The target was a bacterial isochorismatase hydrolase: MDEHTRPEFSRSALLTIDLQRDFLDVPGTRAVLPAVRRLTAAFRAAGRPVVHVVRLYLPTAATPTPARVPARGAVPGSAGSQLADDLGGQLDHEALLAGQFQEFGPGEHAMYKPRWSAFYGTRLREHLRATGVTTVVVAGCNYPNCPRSTLVDATERDFRTVAVRDAISGWAAAADRELAGMGIACLPAADVLAGLGES

The starting nanobody, numbered sequentially like the target, was: QVQLVESGGGLVQAGGSLRLSCAASGSISSFEFMGWYRQAPGKQRELVAAIFSDGVTVYADSVKGRFTISRDNAKNTVYLQMNSLKPGDTAVYYCNLQIKRGGRYSLYWGQGTQVTVSS

Co-folded model of the target and the binder:
Amino acid sequence: MDEHTRPEFSRSALLTIDLQRDFLDVPGTRAVLPAVRRLTAAFRAAGRPVVHVVRLYLPTAATPTPARVPARGAVPGSAGSQLADDLGGQLDHEALLAGQFQEFGPGEHAMYKPRWSAFYGTRLREHLRATGVTTVVVAGCNYPNCPRSTLVDATERDFRTVAVRDAISGWAAAADRELAGMGIACLPAADVLAGLGES
Amino acid sequence: QVQLVESGGGLVQAGGSLRLSCAASGSISSFEFMGWYRQAPGKQRELVAAIFSDGVTVYADSVKGRFTISRDNAKNTVYLQMNSLKPGDTAVYYCNLQIKRGGRYSLYWGQGTQVTVSS
Repeated sequence: MDEHTRPEFSRSALLTIDLQRDFLDVPGTRAVLPAVRRLTAAFRAAGRPVVHVVRLYLPTAATPTPARVPARGAVPGSAGSQLADDLGGQLDHEALLAGQFQEFGPGEHAMYKPRWSAFYGTRLREHLRATGVTTVVVAGCNYPNCPRSTLVDATERDFRTVAVRDAISGWAAAADRELAGMGIACLPAADVLAGLGES
Repeated sequence: QVQLVESGGGLVQAGGSLRLSCAASGSISSFEFMGWYRQAPGKQRELVAAIFSDGVTVYADSVKGRFTISRDNAKNTVYLQMNSLKPGDTAVYYCNLQIKRGGRYSLYWGQGTQVTVSS
């Protein structure tokens, strides 16, 4: 692995993408929750940042755009918008929609993203850089969409990037080859846990 | 408030064995993670072994095949069996416990127990 793209787990942060109650029926998403819970627990124990990234959809009859799809649940304030399996605390949708990072505990926050990528139209880059993060570790729902867009955007912002293949739902055989071509490390959760413990 | 009490450390010759215990005071029914960390003088603290609430275990590469983590739920205790000890295993060993309550997490650390492996 190239030195410039090698994960630096001692300066890493975990992003969990769209692991919300209304999205648990997206194929494969419930199955990744145990690995995501272990990753979250391990990052907390290591004192590394955790950011739970959520999608919220306003209920509207407005004409869709190429990047703004019609609402499919996760309505602000609804029970379905909340994080799954107690991954974090109760979401404050008003604060989140205002662009704030909601703190659940030391180094653990939730944030809202309006589009596919967690970096689009958000302060995520600034949040991560303020704590010295160089490596972004991504898990969540589901590879073709929000996790993939977030991985690409993290790489474009010069983060070292890890996709946790068995903690991202919808993982396809081609994903390993596609991401490796961009210098994104595709690792199983076990390897992330091992690398985090060595830092 | 949970307290962690480590025991079982000491001086042992290379090739020997020790068993560390970490007993938690009070209920740990909301347990998410229990881990053993070690810190040698002048070095950063590193994870040695951990067990998650679903029973999955992880080990540092340097201890795989030699160390075994286990848990006794009835006693709220986690163990670290350390076999084939090497001088490089010399460190203070710390137990860590993560408990989840009401959507928030609390981390607790023990005071540490010294393990010294002589050559």

All structures and effects described here were computed from models of the binding interface, not measured.

Honestly, the F33Q/K100H mutant looked like a big step backward in predicted binding. The binder's Phe33 had rested on the target's Ala41 and Ala45, and its Lys100 had formed a salt bridge and a backbone hydrogen bond with the target's Asp86. The mutant could not be placed reliably. Histidine is shorter than lysine and mostly uncharged, but either mutation could have been responsible.

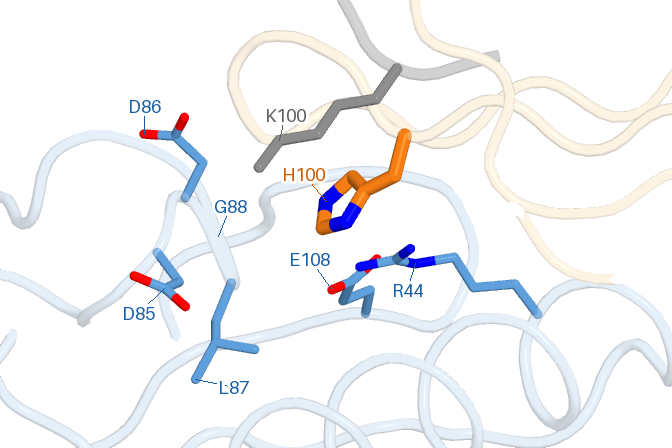
K100H overlaid on the earlier pose near target Arg44 and Asp86, with the old side chain gray, the new one orange and target residues blue. Only one of the repeated predictions is pictured each time, with dashes for its possible hydrogen bonds; the text counts only contacts that most of the models share.

Next to the incumbent, still the starting design, the V58Q/K100E mutant was predicted to bind far worse. No dependable complex emerged. V58Q put a polar amide where valine had touched the target's Leu193, while K100E brought a negative charge toward the target's Asp86, plausibly turning attraction into repulsion.

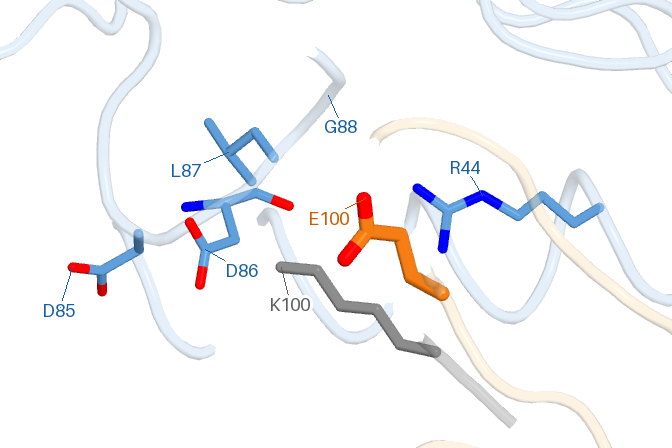
K100E overlaid on the earlier pose near target Arg44 and Asp86.

With F52L and K100V, predicted binding weakened sharply, and the binder's placement became uncertain. Its Phe52, in CDR2, had covered the target's Arg38, Ala41, Ala42 and Leu193. Leucine offers less surface than that ring, and valine at 100 cannot form a salt bridge, so both mutations may have cost contacts.

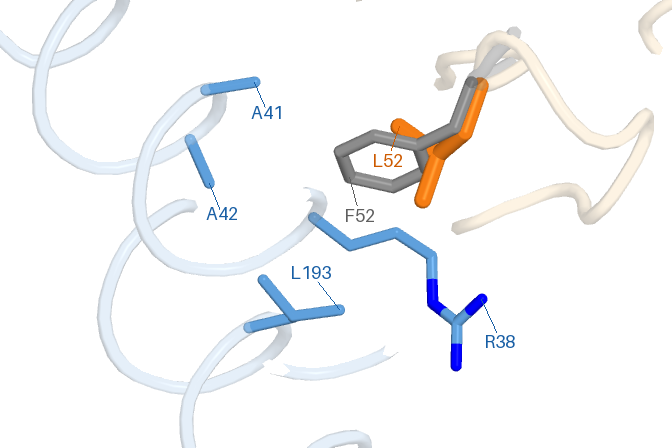
F52L overlaid on the earlier pose among target Arg38, Ala41, Ala42 and Leu193.

Think of F52E/V56E as a major downgrade to predicted binding. Both original CDR2 side chains had leaned against the target's Arg38. Glutamates might seem natural partners for arginine, but the model found no convincing arrangement. Probably this patch needed nonpolar cover, and burying charge beside the target's Leu193 was costly.

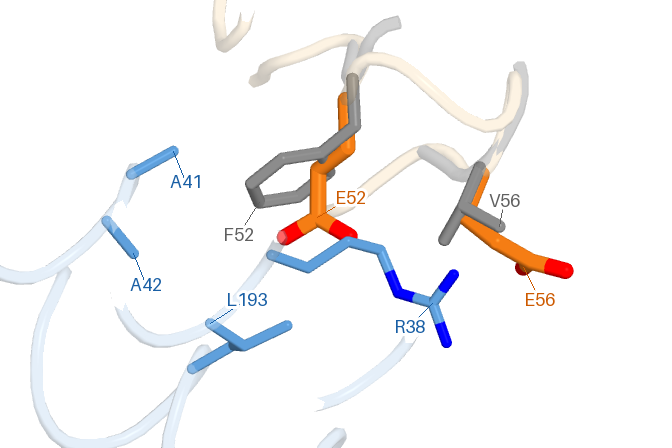
F52E and V56E overlaid on the earlier pose near target Arg38 and Leu193.

Here was the takeaway for E32I/Y105P: predicted binding deteriorated badly. The binder's Glu32, in CDR1, had formed a salt bridge with the target's Arg37, whereas isoleucine only grazed the target's Ala41. In CDR3, proline kept Tyr105's contact with the target's Arg44 but lost its hydrogen bonds to that residue and the target's Asp86 backbone. The binder's Leu47 also let go of the target's Gly197, and small gains elsewhere did not compensate.

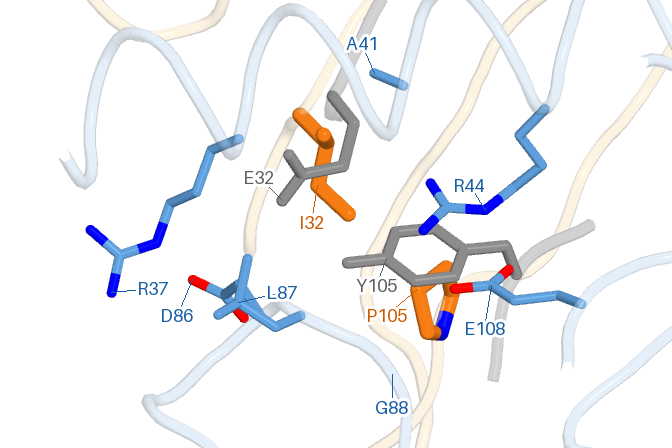
E32I and Y105P with target Arg37, Ala41, Arg44 and Asp86.

The D54R/R104Y mutant looked like a severe setback in modelled binding, leaving no trustworthy pose. The binder's Asp54 had paired with the target's Arg38, so arginine there would set two positive charges together. The binder's Arg104 had only brushed the target's Phe104. The charge reversal was the more obvious suspect, though it was not tested alone.

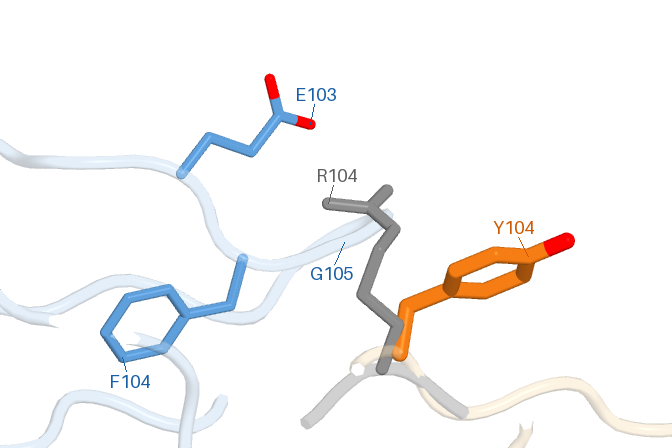
R104Y overlaid on the earlier pose near target Glu103, Phe104 and Gly105.

Compared with the incumbent, the R104P/L107F mutant was expected to bind much more weakly. Its placement was unresolved, although both CDR3 residues had made only glancing contacts, Arg104 with the target's Phe104 and Leu107 with the target's Arg44 and Ala45. Those contacts did not explain the loss, but an altered loop shape might.

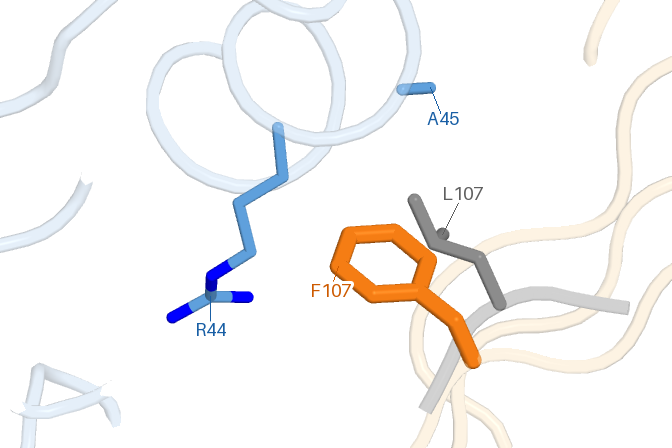
L107F beside target Arg44 and Ala45.

With Y105P alone, predicted binding improved, and this mutant became the incumbent. Proline again sat against the target's Arg44 without tyrosine's hydrogen bonds, and the binder's framework Tyr37 gained contact with the target's Ala45. The binder's Lys100 even lost its salt bridge to the target's Asp86, so the contacts hardly accounted for the gain. Proline may have held CDR3 in a useful shape. The result also pointed to E32I as the damaging half of the earlier pair.

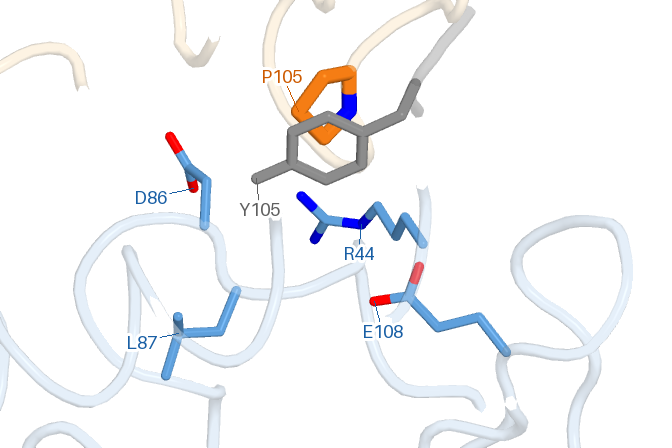
Y105P near target Arg44, Asp86, Leu87 and Glu108.

Think of S30G/T57I, added to Y105P, as an upgrade to predicted binding, and both mutations were carried forward. Neither position, in CDR1 and CDR2 respectively, touched the target consistently before or after, so the effect was presumably indirect. The binder's Phe33 shifted from the target's Ala45 to Ala42, and its Tyr37 gained a hydrogen bond to the target's Ala42 backbone and contact with Ala46. Its Leu47 lost hold of the target's Gly197.

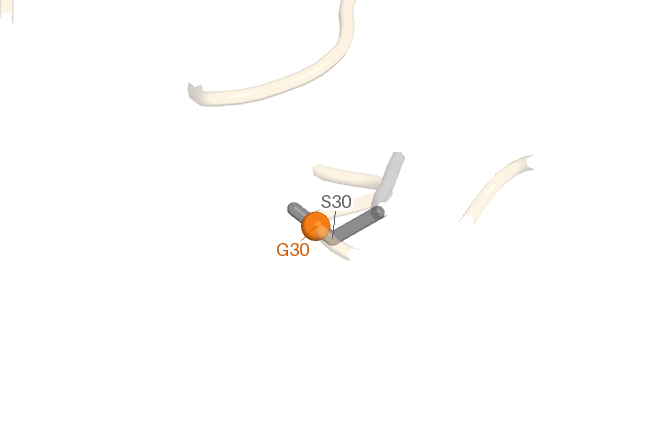
S30G, with no target residue close enough to be drawn.

The takeaway for K100Y/G102L was that predicted binding fell steeply. In the incumbent, Lys100 lay near the target's like-charged Arg37, and Gly102 skimmed the target's Asp86. Removing that repulsion might have seemed helpful, yet no reliable complex formed in the model. Two bulkier side chains may have crowded this stretch of CDR3.

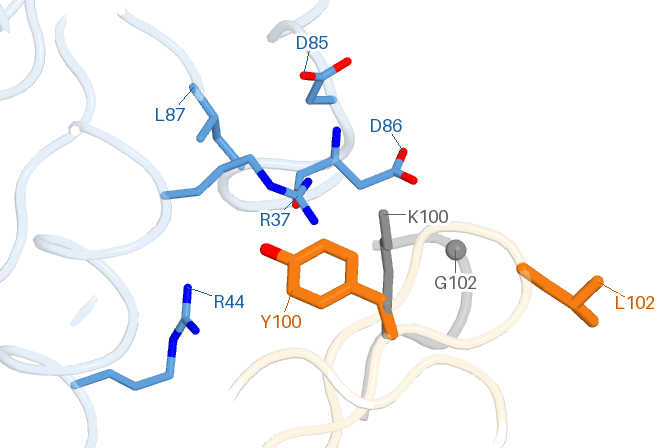
K100Y and G102L overlaid on the earlier pose near target Arg37, Arg44 and Asp86.

Frankly, the F52D/R104L mutant looked like a long step backward, with no credible binding mode predicted. By now the binder's Arg104 lay against the target's Arg44, Gly88, Phe104 and Gly105, with a backbone hydrogen bond to Gly88 and a salt bridge to the target's Glu108. Leucine could not keep that charge pair, while F52D replaced the ring covering the target's Arg38 and Leu193 with a small acid. Either loss could have been enough.

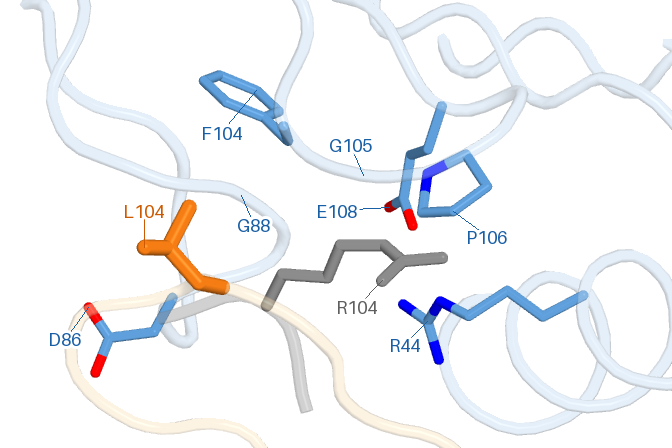
R104L among target Arg44, Gly88, Phe104 and Glu108.

Next to the incumbent, the E32L/K100R mutant was predicted to bind worse. The binder's Arg100 made a salt bridge with the target's Asp86, and its Gly102 gained hydrogen bonds there too. But Leu32 gave up the binder's salt bridge to the target's Arg37, and the framework Arg45 lost a hydrogen bond to the target's Ala45 backbone. As with E32I, losing the acid was the likelier cause.

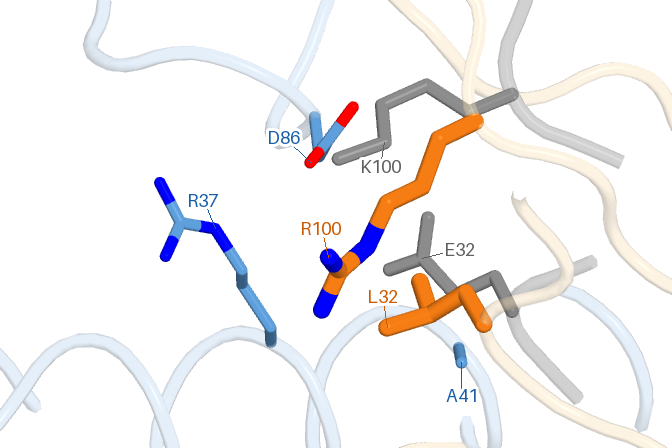
E32L and K100R with target Arg37, Ala41 and Asp86.

With K100F, modelled binding weakened drastically, and the binder had no well-defined position. This single mutation showed that the lysine mattered despite its closeness to the target's Arg37. A long, flexible, positive side chain probably suited the polar surroundings of the target's Asp86 better than a rigid ring. Only the arginine replacement had retained a credible pose.

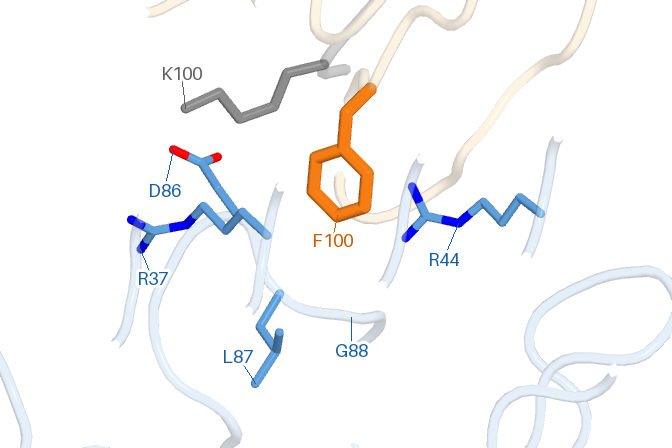
K100F near target Arg37, Arg44 and Asp86.

Think of F33R/G103F as a heavy downgrade to expected binding, with no dependable docking. The binder's Phe33 had lain on the target's Ala41 and Ala42, a nonpolar spot ill suited to arginine. Its Gly103 had passed lightly over the target's Asp86, Gly88 and Gly89, where a ring may not have fitted.

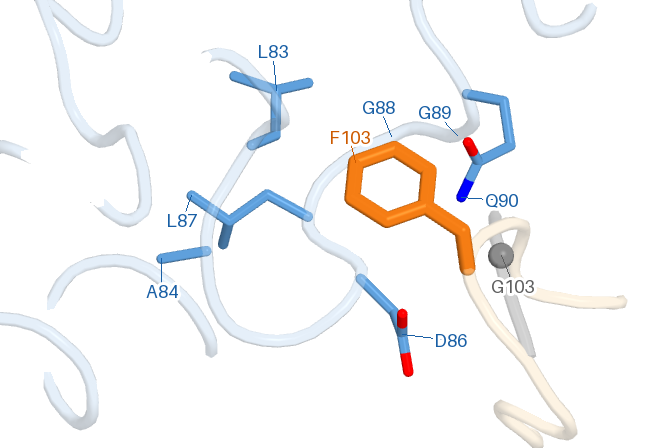
G103F overlaid on the earlier pose near target Asp86, Gly88 and Gly89.

For Q98R, the takeaway was a collapse in predicted binding. The binder's Gln98, in CDR3, had nestled against the target's Ala41, hydrogen-bonding to its backbone and to the target's Arg44. A glutamine amide can both donate and accept hydrogen bonds. Arginine only donates, is longer and would face another positive charge, which likely explained why the mutant found no settled pose.

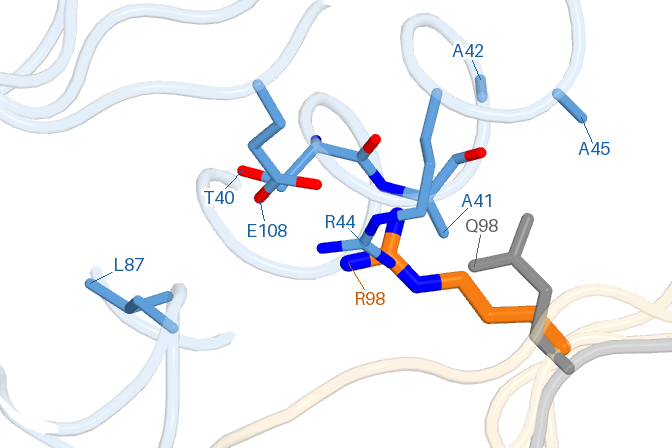
Q98R overlaid on the earlier pose near target Ala41 and Arg44.

Honestly, the F33A/V58A mutant looked like an improvement in predicted binding, and it became the incumbent. The binder's Ala33 only just reached the target's Ala41, while its Ala58 kept valine's contact with the target's Leu193. The binder's Glu32, Gln44 and Asp61 gained contacts with the target's Arg37, Arg48 and Ala194, respectively, although its Tyr37 lost the hydrogen bond to the target's Ala42. Smaller side chains may have let the binder settle more snugly. Neither mutation could be credited alone, but the ring at 33 was evidently dispensable.

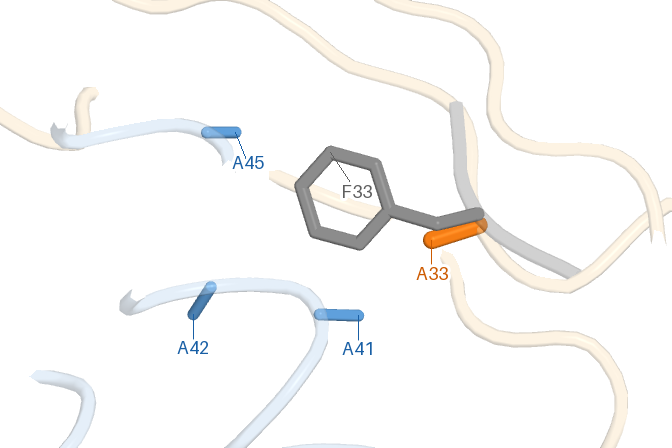
F33A near target Ala41, Ala42 and Ala45.

Against that incumbent, the A58W/Q98Y mutant was predicted to bind far worse and could not be positioned with confidence. Tryptophan added great bulk where alanine had met the target's Leu193, and tyrosine removed the amide linking the target's Ala41 and Arg44. Either ring may have been too large for its site.

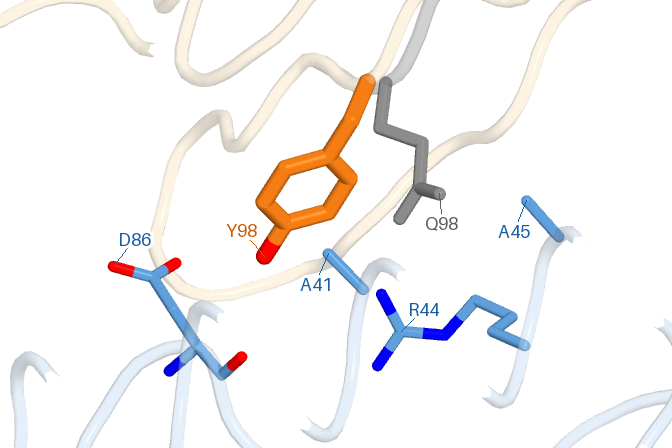
Q98Y overlaid on the earlier pose near target Ala41, Arg44 and Ala45.

The best design overall carried S30G, F33A, T57I, V58A and Y105P. It had a confidently modelled interface and was predicted to bind far better than the starting nanobody.

Its sequence was: QVQLVESGGGLVQAGGSLRLSCAASGSISGFEAMGWYRQAPGKQRELVAAIFSDGVIAYADSVKGRFTISRDNAKNTVYLQMNSLKPGDTAVYYCNLQIKRGGRPSLYWGQGTQVTVSS

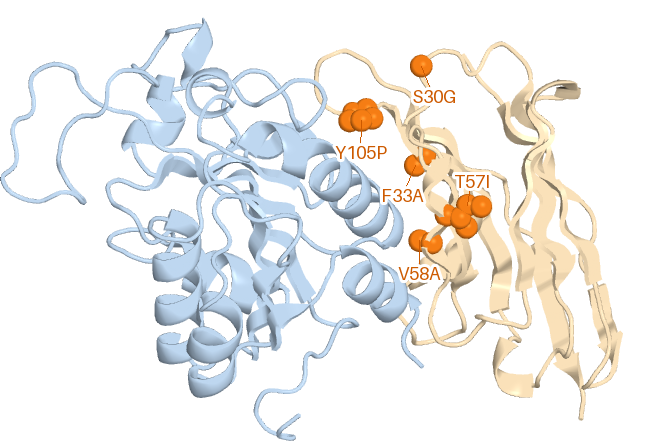
The final complex, with the target pale blue, the binder pale orange and side chains that differ from the start as orange spheres.

The predictions favored a binder that covered the target's helix from Arg37 to Ala46 and gripped the neighboring loops. On that helix, they favored acids at binder positions 32 and 54 facing the target's Arg37 and Arg38, nonpolar Phe52 and Val56 over Arg38, and Gln98 bridging the target's Ala41 and Arg44. In CDR3, they favored lysine at 100 near the target's Asp86, glycines at 102 and 103, arginine at 104 paired with the target's Glu108, and proline at 105 against the target's Arg44. Alanines at binder positions 33 and 58 worked well together. The binder's framework also contributed, with Tyr37 and Trp109 on the target's Ala45, Gln44 and Arg45 at the target's Arg48, and Glu46, Leu47, Ala60 and Asp61 along the target's Ala194 to Gly197.

The predictions disfavored arginine at binder position 98 and phenylalanine at 100, each tested alone. Paired mutations also argued, less directly, against hydrophobic residues at 32, acids at 52, a positive charge at 33 or 54, and added bulk at 58, 102 or 103.